The starting design was a 120-residue nanobody that set all three CDRs against the helix, strand and loop residues of its target, a Txe/YoeB family addiction module toxin from Longimicrobium sp.

Target sequence: MSSSGSIMTAAKRRADEPATSPAVPKEDRQAIVFSRFRQDLAWWIGSSPRTALRVMRLVEEIVRDPYFGTGKPEGLKHDKLGSWSRRITDSDRLIYLVQGASVYFLAARWHYERR

Starting nanobody: QVQLQESGGGLVQAGGSLRLSCAASGSTEYVFARGWYRQAPGKEREQVAGILSGGSTTYADSVKGRFTISRDNDTVYLQMNSLKPEDTAVYYCAAISLAPPGGSGLFYYWGQGTQVTVSS

Predicted complex (target, then binder):
Amino acid sequence: MSSSGSIMTAAKRRADEPATSPAVPKEDRQAIVFSRFRQDLAWWIGSSPRTALRVMRLVEEIVRDPYFGTGKPEGLKHDKLGSWSRRITDSDRLIYLVQGASVYFLAARWHYERR
Amino acid sequence: QVQLQESGGGLVQAGGSLRLSCAASGSTEYVFARGWYRQAPGKEREQVAGILSGGSTTYADSVKGRFTISRDNDTVYLQMNSLKPEDTAVYYCAAISLAPPGGSGLFYYWGQGTQVTVSS
């Protein structure tokens, strides 16, 4: 697609540019939980409850500060949407998108395994 | 597999209004973002407006206050008011989907485009 790199981005934030501290709300950002994320979490609850707990600890960290915390917060370079990831396990990532006072939790079983 | 069907383009006088529609069908469960792009002859395709599944919207600076994106189920609309000749372009709707559970990747889908011509 000739315009694939410029498709509509819901959050046009550079991956390496964090929000300024004075602009951070006093309250946690709202969590908006996408269907894929709910399904991934249910999968972890059934297969590895300890991993499900880690996913939820990451959610808590992210709503307080989406750009700093455990799991190596990382903006997705190729992604014009401004999505971010956190490591859940060696091979699985939590994918989220920051939009204003909300965080969209998109997936919790996303593979970045290199070949 | 997501199919997008645009409608509502046409010829309109400057200052007028048009409403574009984009119906989505197929495997839409994991679509999390919908939007509109436009491309004028000799120019690159540019983002006009976007909407996330949770309702958050974004707009290009050139259309803020004049254009409104909205969604009703699987159909996304672009209300275009106070149209100017520089809004003349082919308008494309777009959808971005996550892979279903067990997979990874983003999938981008485009409509065929609808012409909007704003005459002076």

Every structure and outcome here was computed, not measured at the bench. Numbering runs sequentially along each chain, following no antibody scheme.

CDR1 lay against the target's Arg36 and Gln39 and a hydrophobic patch of Phe34, Leu81 and Leu106. CDR2 covered target strand residues Leu97, Gln99 and Tyr104. CDR3 shared the hydrophobic patch, reached target Trp110, and hydrogen-bonded through its backbone to target Arg36.

The first mutant combined Ser56→Gly in CDR2 with Leu106→Trp in CDR3. The serine had hydrogen-bonded to target Gln99 and touched Tyr104, while the leucine had rested against target Asp79. Together, the mutations improved predicted binding, and this became the current lead. Gly56 bonded through its backbone to target Tyr104, binder Ser53 met target Phe34, and the tryptophan spread across target Ser83, Ile95, Leu106 and Trp110. An indole plausibly suited that largely nonpolar surface, though neither mutation was tested alone.

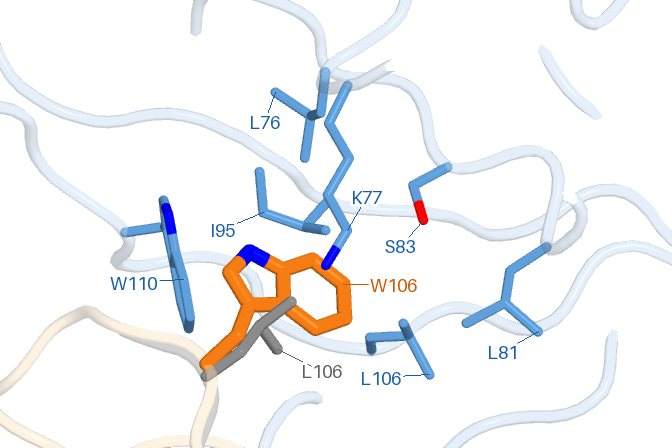
Leu106→Trp, with the old side chain gray, the new one orange, and target residues including Ile95 and Trp110 blue. These views use one predicted model apiece and draw its polar contacts as dashes; a bond that most other predictions lack is treated as absent in the text.

Gly56→Asp changed the residue whose backbone now bonded to target Tyr104. It was predicted to benefit binding and was carried forward. The pose shifted, Asp56 touched target Gln99 and hydrogen-bonded to Tyr104, and binder Gly54 gained a backbone bond to that tyrosine. A short hydrogen-bond acceptor probably suited this polar spot.

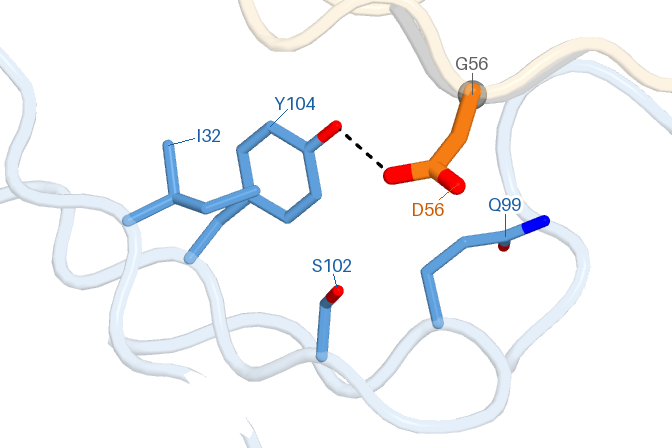
Gly56→Asp near target Gln99 and Tyr104, with the old binder laid onto the new pose.

Leu52→Asn replaced a CDR2 leucine lying across target Leu97, Gln99 and Tyr104. Modelled binding appeared unchanged, so the current lead stayed. The amide hydrogen-bonded to target Gln99 and Tyr104, and binder Phe32 picked up target Leu97 and Tyr104. Losses, including binder Gly54's backbone bond, may have offset those gains.

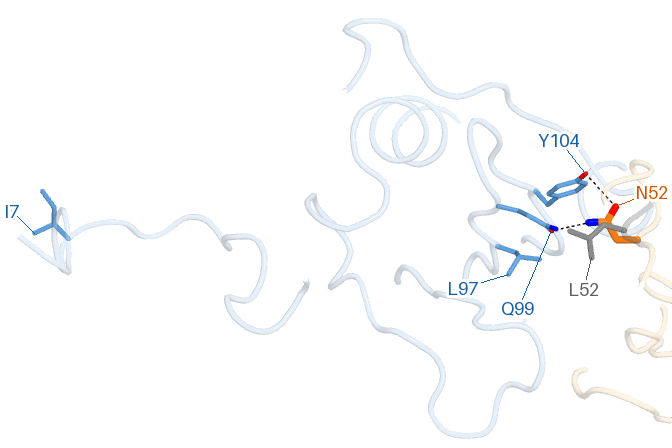
Leu52→Asn beside target Leu97, Gln99 and Tyr104.

The next mutant paired Leu52→Ile, at that same strand contact, with Gly102→Ser, where CDR3 only grazed target Arg36, Arg109 and His111. The pair severely impaired predicted binding. Ile52 kept target Tyr104 but traded Leu97 and Gln99 for Met8, binder Gly54 lost its bond, and Ser102 remained peripheral. Beta-branching may have fitted poorly, or the loop may have needed glycine's flexibility.

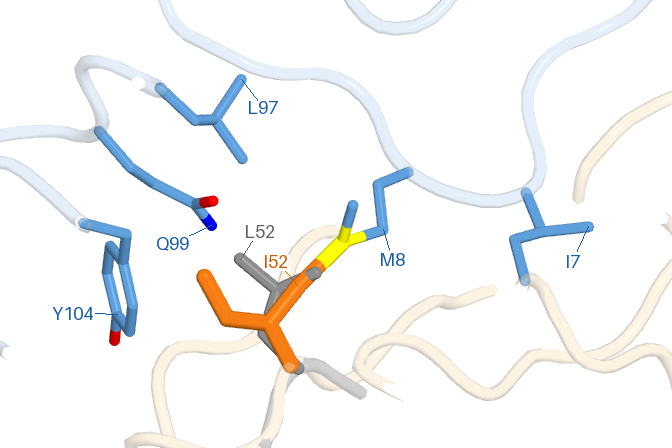
Leu52→Ile with target Met8, Leu97, Gln99 and Tyr104.

Gly54→Ser and Ala99→Gly altered residues whose backbones bonded to target Tyr104 and Arg36, respectively. The combination was predicted to be detrimental. In a shifted pose, Ser54 touched target Ile32 instead of Tyr104. Gly99 kept its bond, but binder Glu29, Ser53 and Leu98 lost hold of target Gln39, Phe34 and Arg36, respectively. Either change in backbone freedom could have been responsible.

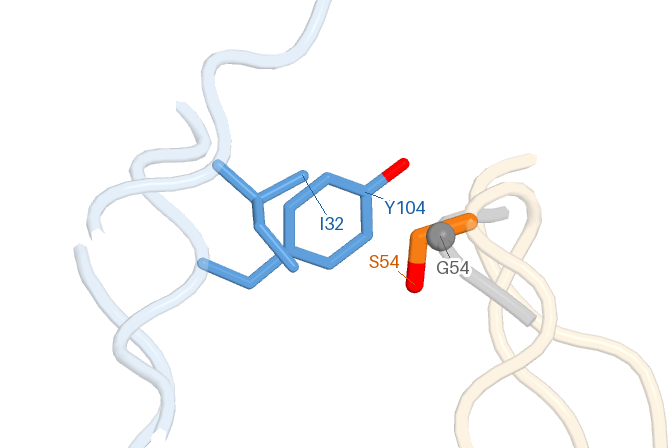
Gly54→Ser near target Ile32 and Tyr104.

Leu98→Phe enlarged a CDR3 residue nestled among target Phe34, Arg36, Leu106 and Trp110. Computed binding appeared far weaker. The ring reached target Ile95 and Ala107 but left Phe34 and Leu106, and binder Gly54's bond disappeared. It was probably too bulky to sit where leucine had.

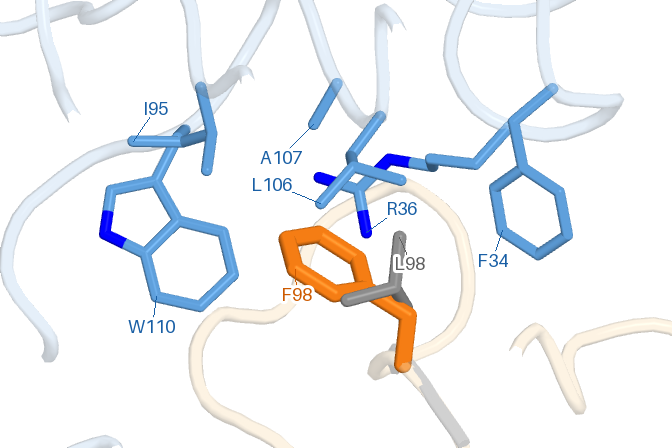
Leu98→Phe among target Phe34, Ile95, Leu106 and Trp110.

Tyr30→Asn replaced a CDR1 tyrosine that leaned on target Arg36 and hydrogen-bonded to Gln39. The mutation impaired predicted binding. Asn30 scarcely reached the helix, and binder Glu29 and Ser53 lost their contacts too. Asparagine seemed too short to stand in for the ring.

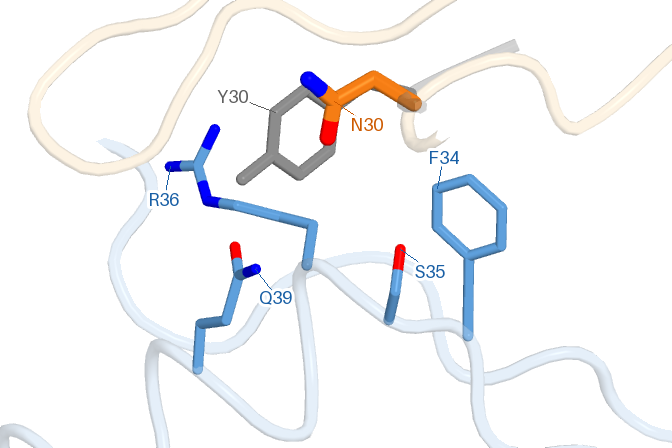
Tyr30→Asn by target Phe34, Ser35, Arg36 and Gln39.

Leu52→Gln returned to the leucine over target Leu97, Gln99 and Tyr104. It was predicted to be strongly detrimental. Gln52 hydrogen-bonded to target Gln99 and touched Tyr104, while binder Gly54 lost its bond. The tolerated asparagine had lost that bond too, so the contacts did not readily explain so large a drop.

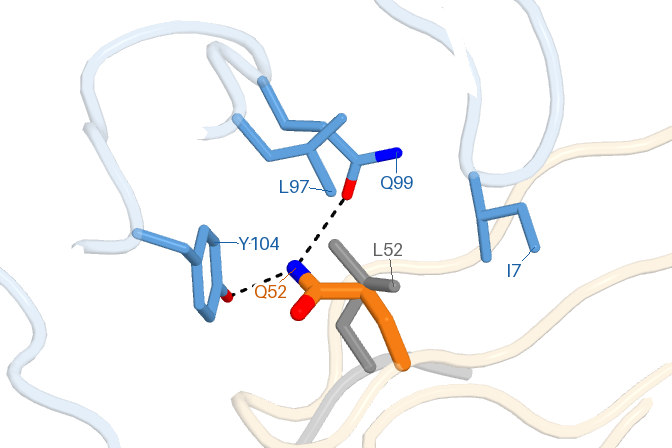
Leu52→Gln beside target Leu97, Gln99 and Tyr104.

Tyr30→Asp put a carboxylate where the ring had met target Arg36 and Gln39. It appeared to weaken modelled binding greatly. Asp30 merely brushed target Phe34 and Ser35, forming no salt bridge with Arg36. As with asparagine, a short polar group apparently could not replace the tyrosine's reach and surface.

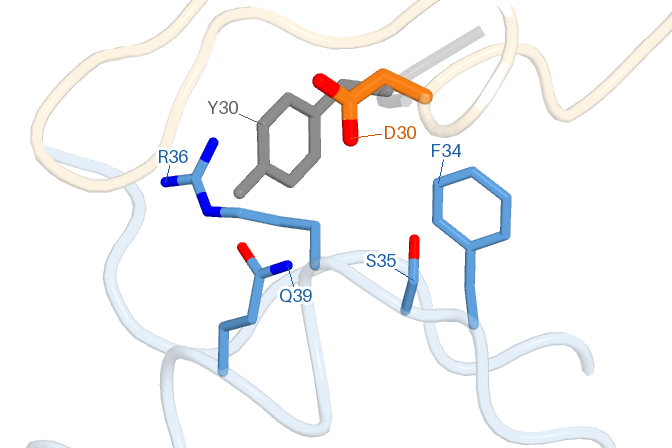
Tyr30→Asp by target Phe34, Ser35, Arg36 and Gln39.

Tyr108→Ile changed a CDR3 residue in only glancing contact with target Asp79 and Leu81. It impaired predicted binding. Ile108 found no lasting partner, binder Trp106 lost target Ile95, and binder Glu29 lost its bond to target Gln39. The tyrosine may have helped indirectly by supporting CDR3.

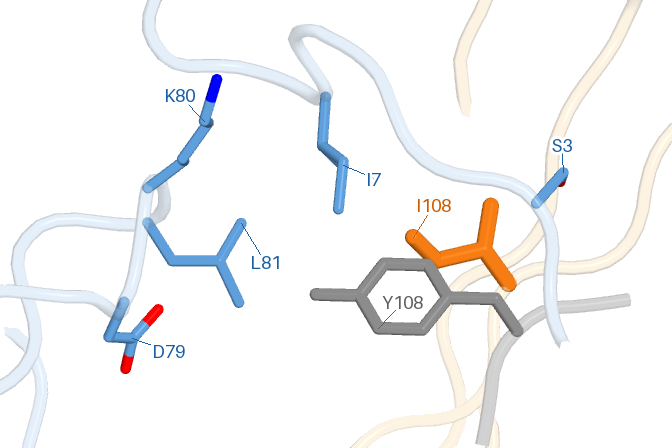
Tyr108→Ile near target Asp79, Lys80 and Leu81.

Gly50→Arg added a long side chain at a CDR2 position that had only skimmed target Ile7. It was predicted to be beneficial, and this mutant became the current lead. Arg50 hydrogen-bonded to the target's Leu81 backbone and to Gln99. Binder Thr58 also bonded to that glutamine, although binder Leu52 left target Leu97. Arginine's length and hydrogen-bond donors probably let it bridge the target's loop and strand.

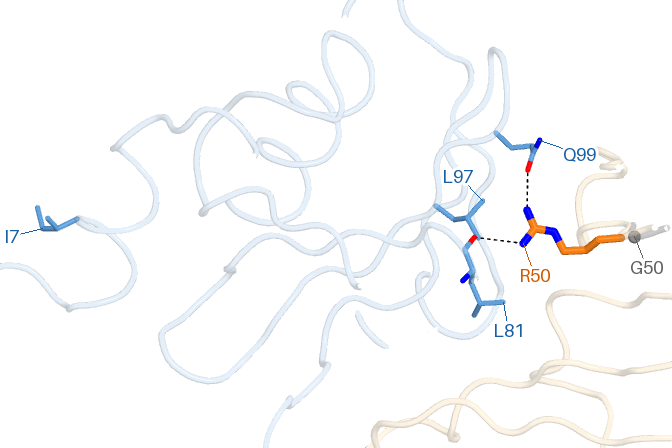
Gly50→Arg with target Ile7, Leu81, Leu97 and Gln99.

Gly54→Phe placed a ring on the residue whose backbone bonded to target Tyr104. It appeared to impair computed binding. Phe54 lay against target Ile32 and Tyr104, but the backbone bonds from binder positions 54 and 56 vanished, as did the contacts of binder Glu29 and Ser53. As the serine mutant also suggested, this turn may have had little room for a side chain.

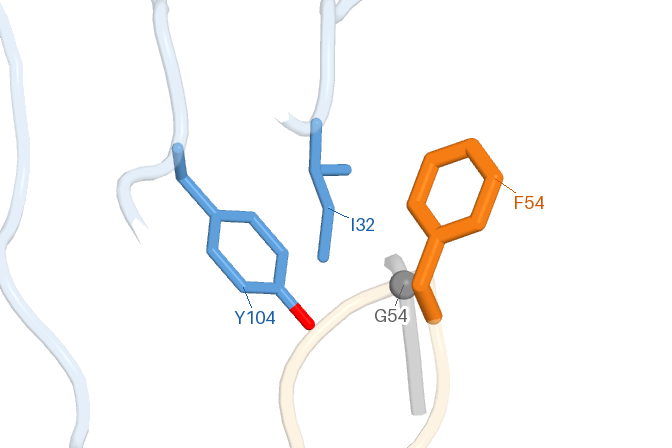
Gly54→Phe near target Ile32 and Tyr104.

Gly103→Tyr changed a CDR3 residue that held target Arg36 through its backbone. It had essentially no effect on predicted binding and was not kept. The bond persisted, and the ring added no contact.

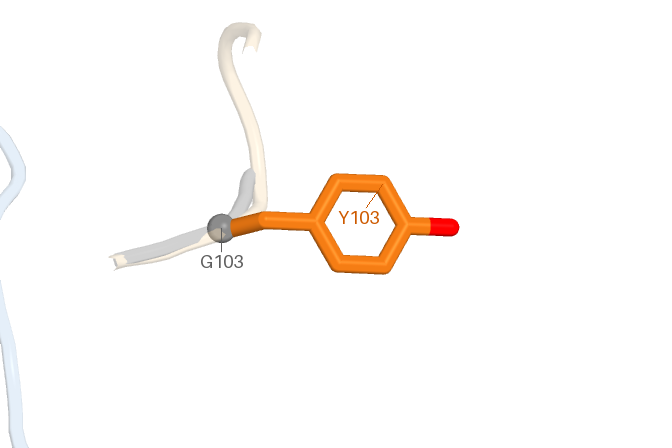
Gly103→Tyr, with no target residue close enough to draw.

Gly103→Leu put an aliphatic group at the same backbone contact with target Arg36. It was predicted to be neutral, and glycine stayed. The bond again survived, suggesting that the main chain did the work here.

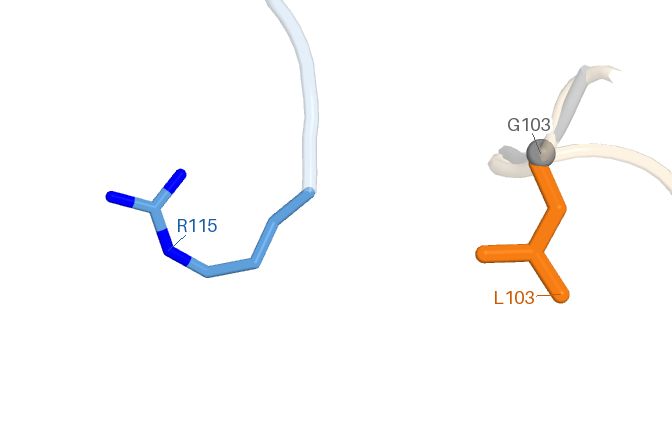
Gly103→Leu with target Arg115.

Phe32→His and Leu52→Phe came together. In the current lead, Phe32 of CDR1 touched target Phe34, Leu81 and Leu106, while Leu52 touched target Gln99 and Tyr104. Modelled binding appeared much worse. His32 kept the same neighbours and Phe52 added target Leu97, but binder Arg50 and Thr58 lost their hydrogen bonds. The larger ring may have crowded that network, or histidine may have been too polar for its patch; the two effects could not be separated.

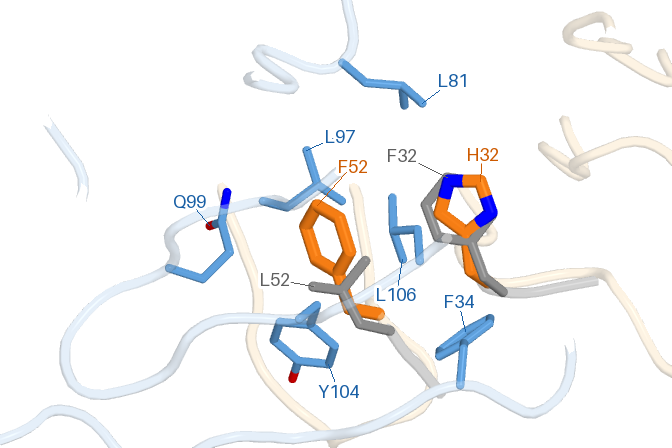
Phe32→His and Leu52→Phe among target residues including Phe34, Leu81, Gln99 and Tyr104.

Ile96→Val trimmed a CDR3 side chain resting on target Leu81. Predicted binding was about the same, and isoleucine stayed. Valine still reached that leucine, so the extra carbon seemed dispensable.

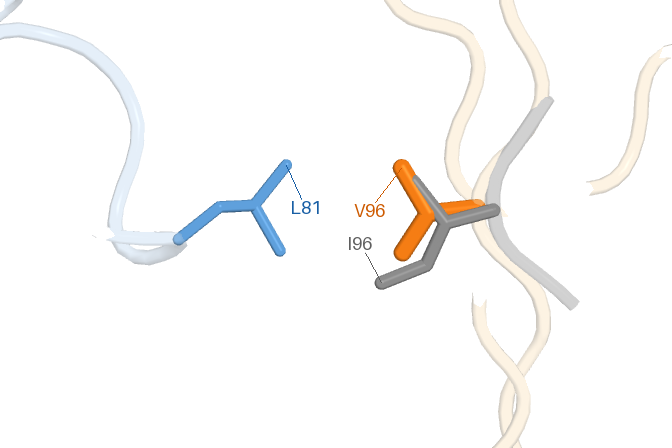
Ile96→Val beside target Leu81.

Gly55→Ser altered a CDR2 residue at the fringe of target Tyr104. It was predicted to be neutral and was not adopted. Serine remained just as marginal, apparently finding no partner for its hydroxyl.

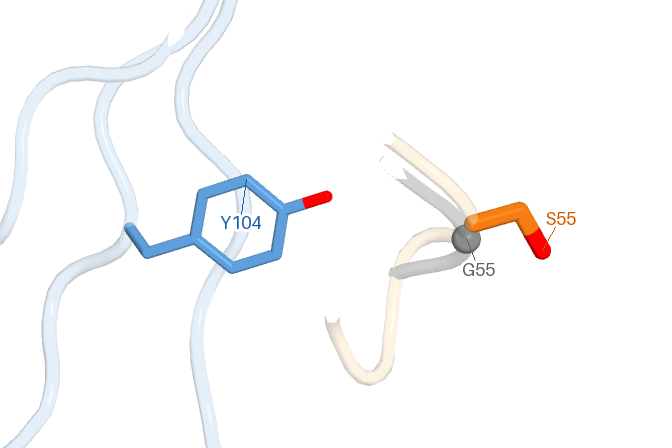
Gly55→Ser near target Tyr104.

The best design overall carried Gly50→Arg, Ser56→Asp (by way of glycine) and Leu106→Trp. Its predicted binding was far better than the starting design's, and its interface was modelled with confidence.

Final nanobody: QVQLQESGGGLVQAGGSLRLSCAASGSTEYVFARGWYRQAPGKEREQVARILSGGDTTYADSVKGRFTISRDNDTVYLQMNSLKPEDTAVYYCAAISLAPPGGSGWFYYWGQGTQVTVSS

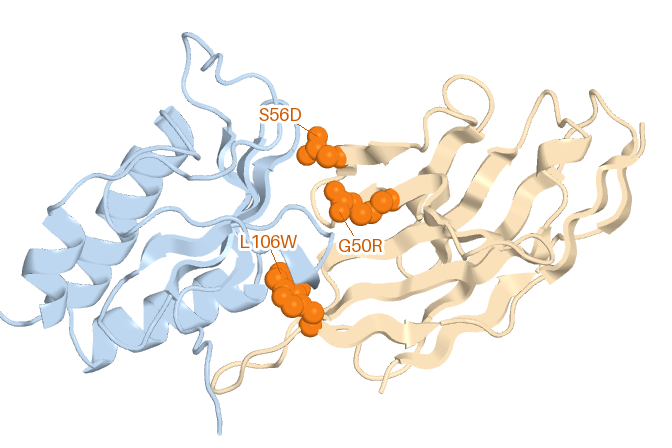
The final complex, with the target pale blue, the binder pale orange, and side chains that differ from the start as orange spheres.

Against this target, the predictions favored a closely fitted hydrophobic centre bordered by hydrogen bonds. Binder Phe32, Leu98 and Trp106 covered the target's Phe34, Leu81, Ile95, Leu106 and Trp110, helped by either isoleucine or valine at binder position 96. Around target Gln99 and Tyr104, they favored a long donor, arginine, at binder position 50 and a short acceptor, aspartate, at 56, with leucine or asparagine at 52 and glycine at 54. The target helix was best served by binder Tyr30 and by CDR3 backbone bonds to target Arg36.

The predictions disfavored short polar residues at binder position 30, phenylalanine at 54 or 98, glutamine at 52, and isoleucine in place of the seemingly peripheral Tyr108. Isoleucine and phenylalanine at 52 were also suspect, though seen only in double mutants. The side chains tried at 55 and 103 brought neither predicted gain nor cost.